The target is a Cro/C1-type HTH DNA-binding domain-containing protein from Filimonas, possibly just one domain of it.

Target sequence: MSAGKAKADRGGRNRQKLSYLKAEFEAERITSWNQVFAFYAVSTIAVDLGIHFHTFQKKVKNNRLFTLDELIRFAENINVDHRIIISFATDQVGVKRKEL

Starting antibody Fv, numbered sequentially along each chain: VH: DVQLVESGGGLVQPGGSLRLSCTVSGISLSLQGMTWVRQAPGKGLEYIGYINRVGIAYYADSVKGRFTISKDTSKNTVYLQMNSLRAEDTAVYYCARILGTPDDIDLWGQGTLVTVSS VL: DIQMTQSPSTLSASVGDRVTITCQSSQNVHLGRYLSWYQQKPGKAPKLLIYWASNLQSGVPSRFSGSGSGTEFTLTISSLQPDDFATYYCAGVYIGPFITFGQGTKLEIK

Folding the sequences together gives this model.
Amino acid sequence: MSAGKAKADRGGRNRQKLSYLKAEFEAERITSWNQVFAFYAVSTIAVDLGIHFHTFQKKVKNNRLFTLDELIRFAENINVDHRIIISFATDQVGVKRKEL
Amino acid sequence: DVQLVESGGGLVQPGGSLRLSCTVSGISLSLQGMTWVRQAPGKGLEYIGYINRVGIAYYADSVKGRFTISKDTSKNTVYLQMNSLRAEDTAVYYCARILGTPDDIDLWGQGTLVTVSS
Amino acid sequence: DIQMTQSPSTLSASVGDRVTITCQSSQNVHLGRYLSWYQQKPGKAPKLLIYWASNLQSGVPSRFSGSGSGTEFTLTISSLQPDDFATYYCAGVYIGPFITFGQGTKLEIK
Repeated sequence: MSAGKAKADRGGRNRQKLSYLKAEFEAERITSWNQVFAFYAVSTIAVDLGIHFHTFQKKVKNNRLFTLDELIRFAENINVDHRIIISFATDQVGVKRKEL
Repeated sequence: DVQLVESGGGLVQPGGSLRLSCTVSGISLSLQGMTWVRQAPGKGLEYIGYINRVGIAYYADSVKGRFTISKDTSKNTVYLQMNSLRAEDTAVYYCARILGTPDDIDLWGQGTLVTVSS
Repeated sequence: DIQMTQSPSTLSASVGDRVTITCQSSQNVHLGRYLSWYQQKPGKAPKLLIYWASNLQSGVPSRFSGSGSGTEFTLTISSLQPDDFATYYCAGVYIGPFITFGQGTKLEIK
């Protein structure tokens, strides 16, 4: 029965899974990109960000390579505050801001 | 040695407002999520809200729209602003630390009593 | 939204007894294991005993243990001590940053 129901997003996006990913980021339970991929497929993220798949994989291995624009657009795609995503990305690279 | 100290509780009339403070020592709030949990006299524990390390707050339905959680990292303090208070808000209010994943509350303050009564 | 139901509500027991308290959630807790147990004595803040269903918090006596997954969980005290008379709460997570507490189980001296 498809009349009156929301359509699945094109490109393999699952709106329910993205809603769960949003909630997990907001609870600070996402600590690795592999956890993200359980909700939002690698290839779909790359398409949504306008990044070639191979290039995206390089950035996942070294989050220093992400531009601020890419991180902000990722946050917008899953409807979370960009500060959460920026914090997540800096955690992946082990940035140690020793502000003593 | 991490310590959490609540203050600001007291007697307030229905419809009134009160601001609770939770001063944190031993760790920076820029690295911590913090939660508020309350307990009405003789009753069980009720989770009322959470503020993450970047300052985004989330609320239980029972207090949404009336309570605001915020923090001031320069003072290492979390606040609970309570507006439009009702008799059922009478409780001991605890601030507490959530440590990593899973969402475990491993450290609690001593609590501060809020009494909402005519 | 998740509901946590503890049983029994009150339990009378003697020092040395083996005590079991159960917690049942209306839906699977997050990852089947995001469930914690807390001990609270009158006039005191709660104290974390068990996290991730079965992991003992640092400094908690080994007579405490937790088990279960999904929707049904158990806290066991293998040999009750005088210090163990208190109220016990389970707390579970379903989605997002929200924690839901059970209603509590009061453990009283017989």

All structures here, and every gain, loss or lack of change, come from computation rather than measurement.

The first variant changed I to V at heavy position 56, in CDR-H2, and was predicted to impair binding relative to the starting design. The isoleucine had rested against target D81, R83 and I84. With valine, one methylene smaller, the model could not place the antibody with confidence, so any loss of packing could only be inferred. Isoleucine stayed.

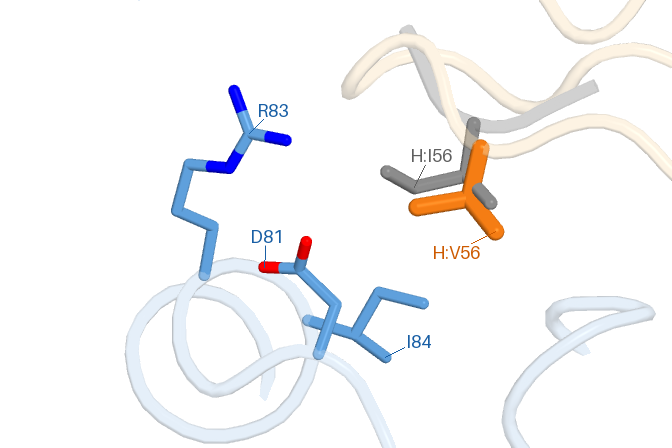
I to V at heavy position 56 beside target D81, R83 and I84, with the old side chain gray, the new one orange and target residues blue. Here and below, any dashes link polar atoms that lie close in one sampled model; only those that persist from model to model count as bonds in the text.

With Q to R at heavy position 32, in CDR-H1, the modelled interface improved. The glutamine had made no consistent contact, and the arginine only grazed target E28. Next door, the backbone of heavy G33 gained a hydrogen bond to E28, and heavy R53 gained one to the backbone of target S87. Salt bridges from heavy R53 to E28 and from heavy D103 to target R29 disappeared. The benefit may have come from the loops settling differently around E28, helped by the added positive charge. This became the best design so far.

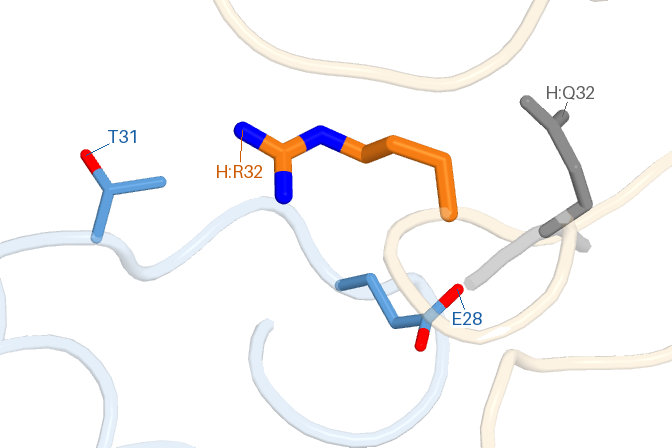
Q to R at heavy position 32, with target E28 and T31.

Substituting I to S at light position 95, in CDR-L3, left computed binding about level. Both side chains merely brushed target A23, while heavy I56 picked up packing against target R83 and I84. A residue so lightly engaged apparently had little to lose by becoming small and polar. The substitution was not kept.

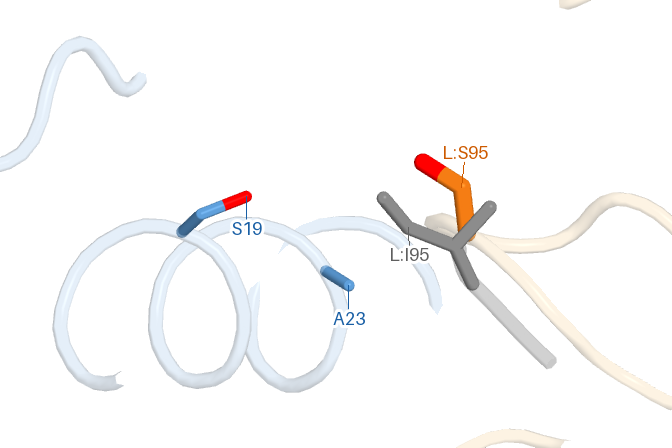
I to S at light position 95, with target S19 and A23.

A variant with G to F at heavy position 100, in CDR-H3, was about as likely to bind as the best design so far, by the model. The glycine had been at the edge of target R29, and the aromatic ring found no lasting partner. Heavy R53 exchanged its bond to the target S87 backbone for a salt bridge with target E28, and heavy I56 came off target D81. The extra bulk seemed tolerated but unused, and glycine remained.

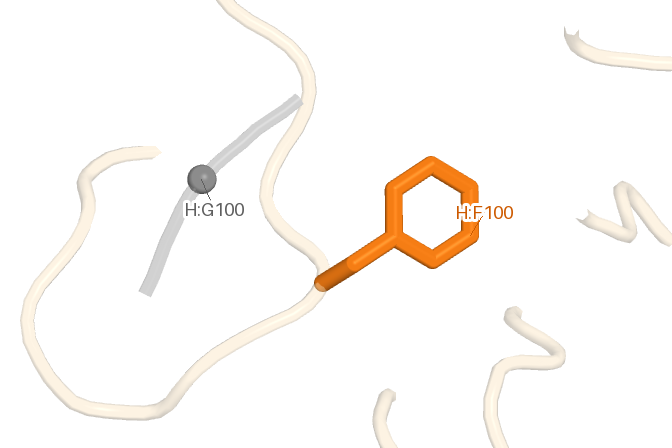
G to F at heavy position 100, with the old binder laid onto the new pose and no target residue near enough to draw.

I to V at heavy position 56 was tried again, now alongside heavy R32, and computed binding went down. This time there was a pose to read, in which valine lay against target D81 just as isoleucine had. Heavy R53 again traded its bond to the target S87 backbone for the salt bridge to target E28, but that had also happened in a neutral variant. The contacts did not explain the drop, although two setbacks for valine suggested that the longer side chain fitted better. It was rejected again.

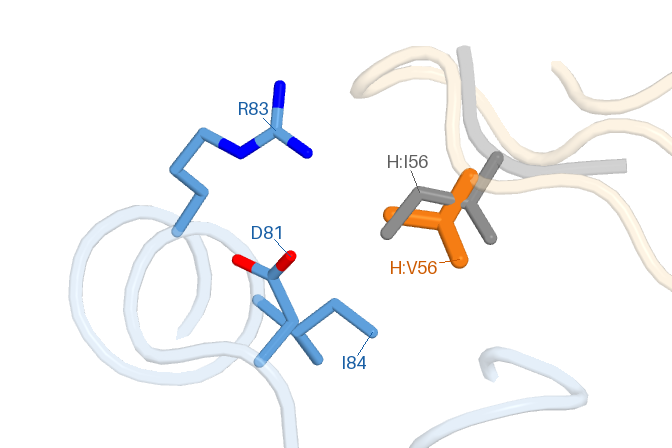
I to V at heavy position 56 in the design carrying heavy R32, with target D81, R83 and I84.

The modelled interface deteriorated with N to S at heavy position 52, in CDR-H2. Serine still sat against target E28, as asparagine had, but the hydrogen bonds from heavy G33 to E28 and from heavy R53 to the target S87 backbone were gone. Heavy R53 gained a salt bridge to E28, and heavy I56 reached target I84. The larger asparagine may have helped hold the loops in position around the glutamate, and it was retained.

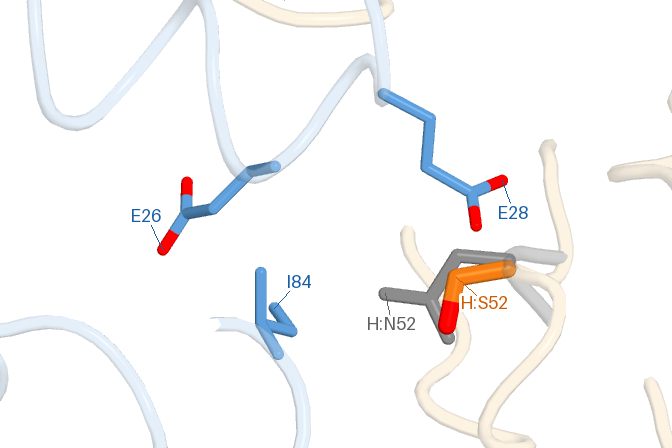
N to S at heavy position 52, with target E26, E28 and I84.

Changing G to L at light position 96, in CDR-L3, was predicted to impair binding severely. The glycine had hydrogen-bonded to target R29 through its backbone, and the leucine variant gave no reliable pose. Glycine permits close approach and backbone angles that other residues disfavor, so leucine probably crowded the target or distorted the turn before light P97. The variant was discarded.

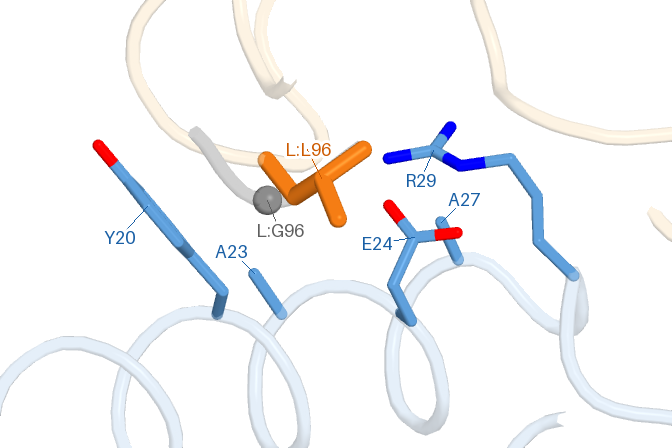
G to L at light position 96, with the variant laid onto the earlier design's pose near target Y20, A23, E24, A27 and R29.

T to K at heavy position 101, in CDR-H3, made little difference to computed binding. Threonine had leaned on target R29, whereas lysine kept no stable contact, as might be expected of a flexible cation near an arginine. Heavy R53 regained its salt bridge with target E28. Either that compensated or the threonine contact was worth little, and the best design so far stood.

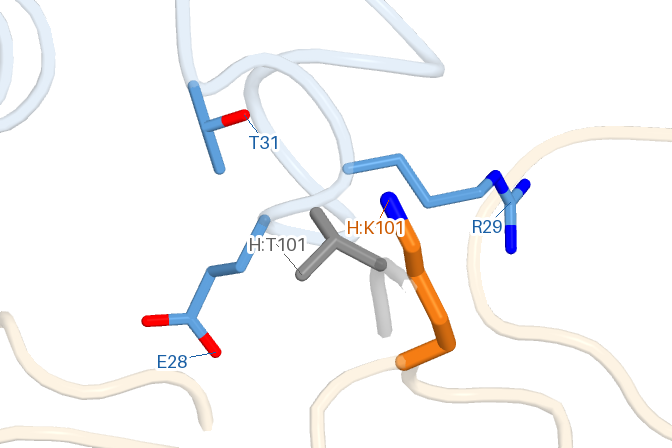
T to K at heavy position 101, with target E28, R29 and T31.

After G to L at heavy position 100, the modelled interface was neither better nor worse. Leucine packed against target R29, which glycine had only skimmed. Heavy R53 also formed the salt bridge to target E28, and heavy I56 added contact with target R83 and I84. These extra contacts brought no net benefit, so neither large hydrophobic residue tried here displaced glycine.

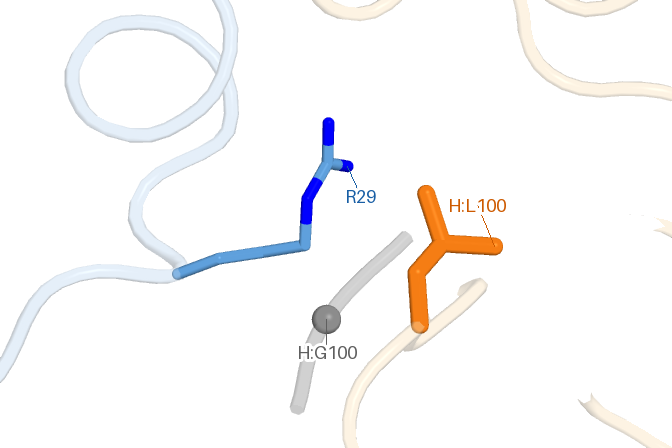
G to L at heavy position 100, with the old binder laid onto the new pose beside target R29.

The substitution R to K at heavy position 53, in CDR-H2, was predicted to leave binding much as it was. Lysine preserved the backbone hydrogen bond and packing with target E28, as well as the salt bridge to target D91. It lost arginine's packing and hydrogen bond with target S87, while heavy I56 gained contact with target R83 and I84. In this design a positive charge reaching D91 appeared sufficient, but with nothing gained overall, arginine stayed.

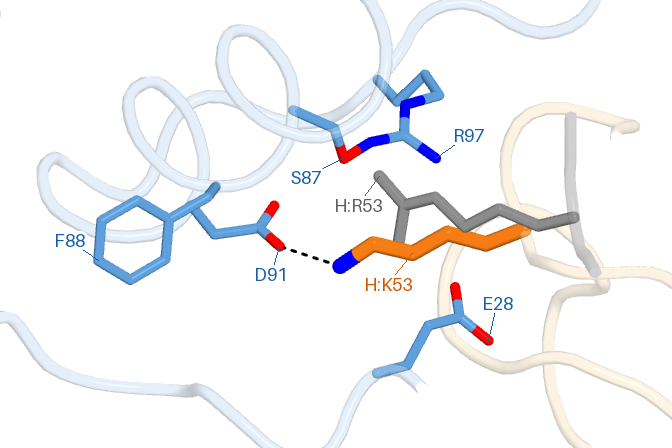
R to K at heavy position 53, with target E28, S87, F88, D91 and R97.

Computed binding went up sharply with V to E at light position 93, in CDR-L3. Valine had hardly reached target R29, but glutamate formed a salt bridge with it. Heavy G100 also gained a backbone-to-backbone hydrogen bond with target A27, light L31 settled against target Y20, and heavy I56 against target I84. The hydrogen bonds from light G96 to R29 and from heavy R53 to the target S87 backbone were lost, as was the packing of light P97 on A27. Giving R29 an acidic partner, which it had lacked since the heavy D103 bridge disappeared, was the likely source of the gain. This variant became the best design so far.

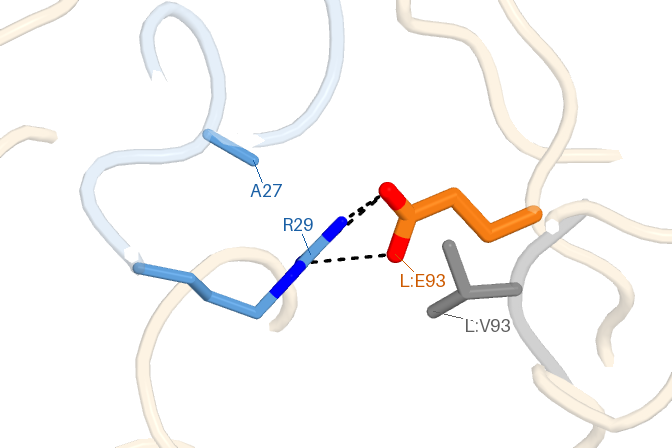
V to E at light position 93, with target A27 and R29.

A variant carrying L to N at light position 31, in CDR-L1, was far less likely to bind, by the model. Leucine had lain against the aromatic rings of target Y20 and F39, and with asparagine no dependable pose emerged. The two side chains are similar in size, which pointed to a need for nonpolar surface at this patch. Leucine was kept.

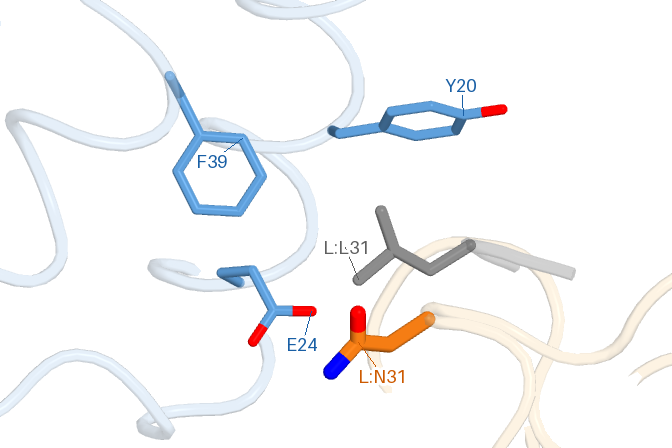
L to N at light position 31, with target Y20, E24 and F39.

With I to A at heavy position 56, the modelled interface deteriorated badly. Isoleucine had spanned target D81, R83 and I84, and the alanine variant could not be positioned with confidence. A lone methyl group presumably left that surface uncovered, in line with the smaller penalty for valine. Alanine was not adopted.

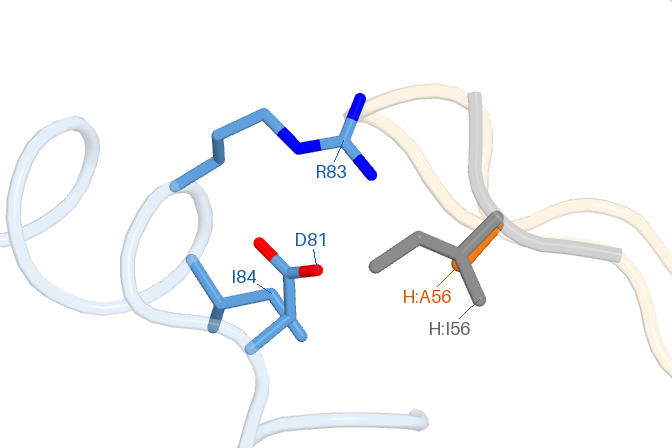
I to A at heavy position 56, with the variant laid onto the earlier design's pose near target D81, R83 and I84.

R to K at heavy position 53 was repeated in the design containing light E93, and computed binding went down steeply. As before, lysine held on to target E28 and D91 and lost the hydrogen bond to target S87. It also avoided arginine's close approach to the like-charged target R97. Heavy G100 lost its backbone bond to target A27, while light P97 returned to A27 and light H30 hydrogen-bonded to target R29. The local changes resembled those of the earlier, neutral swap and did not explain the difference. Perhaps arginine supported the arrangement that had come with light E93, and it remained in place.

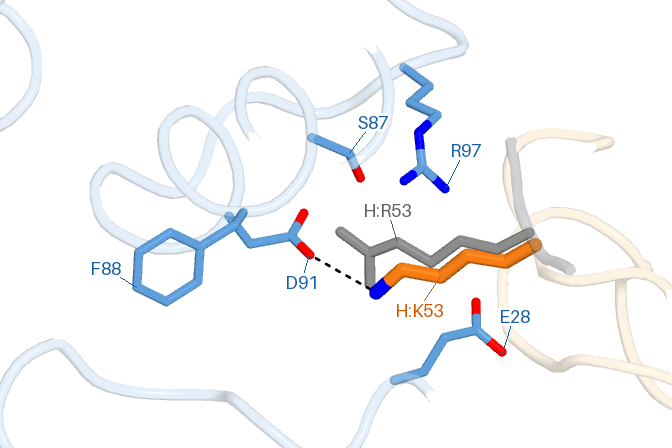
R to K at heavy position 53 in the design carrying light E93, with target E28, S87, F88, D91 and R97.

Y to F at heavy position 50, in CDR-H2, was predicted to improve binding. The tyrosine hydroxyl had hydrogen-bonded to target E28, whereas phenylalanine simply packed against that residue. Light I95 gained packing on target S19 and A23. Since E28 had other polar partners, the hydroxyl may have been dispensable, and removing it may have allowed a closer fit. The substitution was carried forward.

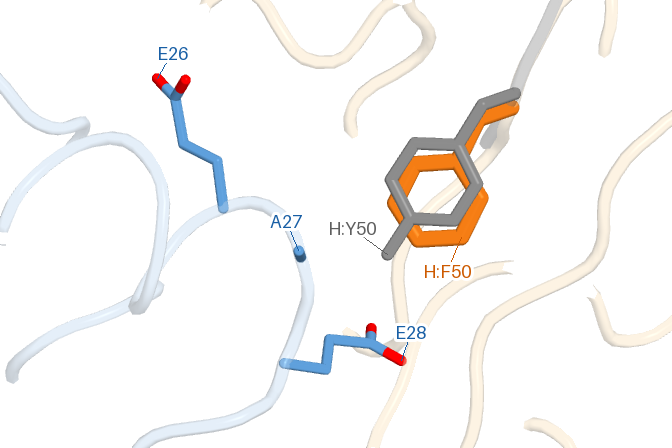
Y to F at heavy position 50, with target E26, A27 and E28.

Substituting I to D at heavy position 56 made the antibody much less likely to bind, by the model. In place of packing on target D81, R83 and I84, it put a negative charge next to D81, and the pose shifted. Heavy R53 lost its hydrogen bond to target S87, heavy R97 its salt bridge to target E28, and heavy G100 its backbone bond to target A27. New packing by heavy F50, N52 and V54 did not make up for this. Repulsion and lost hydrophobic bulk probably both contributed, and isoleucine was retained.

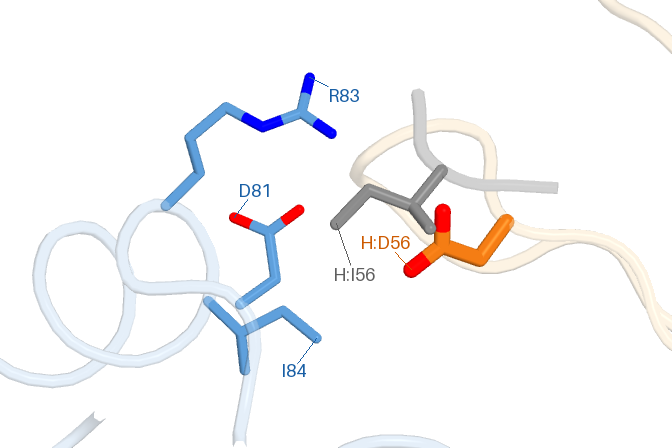
I to D at heavy position 56, with target D81, R83 and I84.

The best design overall combined Q to R at heavy position 32, V to E at light position 93 and Y to F at heavy position 50. It had a confidently modelled interface and was far more likely to bind than the starting design, by the model.

Final sequence: VH: DVQLVESGGGLVQPGGSLRLSCTVSGISLSLRGMTWVRQAPGKGLEYIGFINRVGIAYYADSVKGRFTISKDTSKNTVYLQMNSLRAEDTAVYYCARILGTPDDIDLWGQGTLVTVSS VL: DIQMTQSPSTLSASVGDRVTITCQSSQNVHLGRYLSWYQQKPGKAPKLLIYWASNLQSGVPSRFSGSGSGTEFTLTISSLQPDDFATYYCAGEYIGPFITFGQGTKLEIK

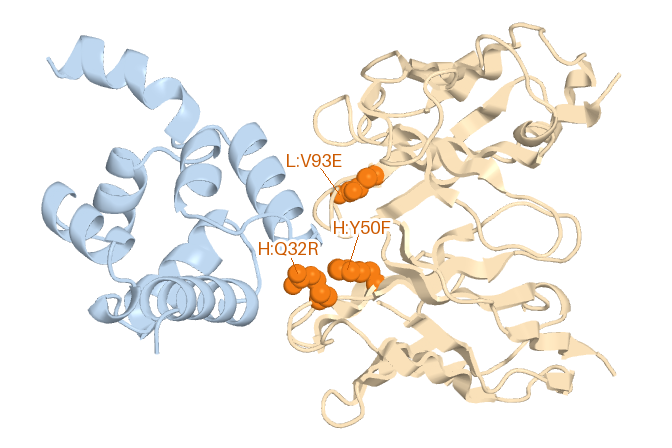
The whole final complex, with the target pale blue, the binder pale orange and the side chains that differ from the start as orange spheres.

Taken together, the predictions favored a binder that gripped the target's E28–R29 loop with complementary charges. Target R29 was best served by glutamate at light 93, with light Y34 and heavy T101 packed against it. Target E28 took a salt bridge from heavy R97, backbone hydrogen bonds from heavy G33 and R53, and a plain aromatic ring at heavy 50. Arginine at heavy 32 helped, apparently indirectly, and arginine at heavy 53 linked the loop to target S87 and D91.

On either side, the predictions favored hydrophobic side chains: isoleucine at heavy 56 over target D81, R83 and I84, and leucine at light 31 against target Y20. They argued against a smaller or acidic residue at heavy 56, a polar one at light 31, bulk at light 96, serine at heavy 52, and lysine at heavy 53 once light E93 was present. Light 95, heavy 100 and heavy 101 tolerated substitution without benefit, although they were tested only before light E93 was introduced.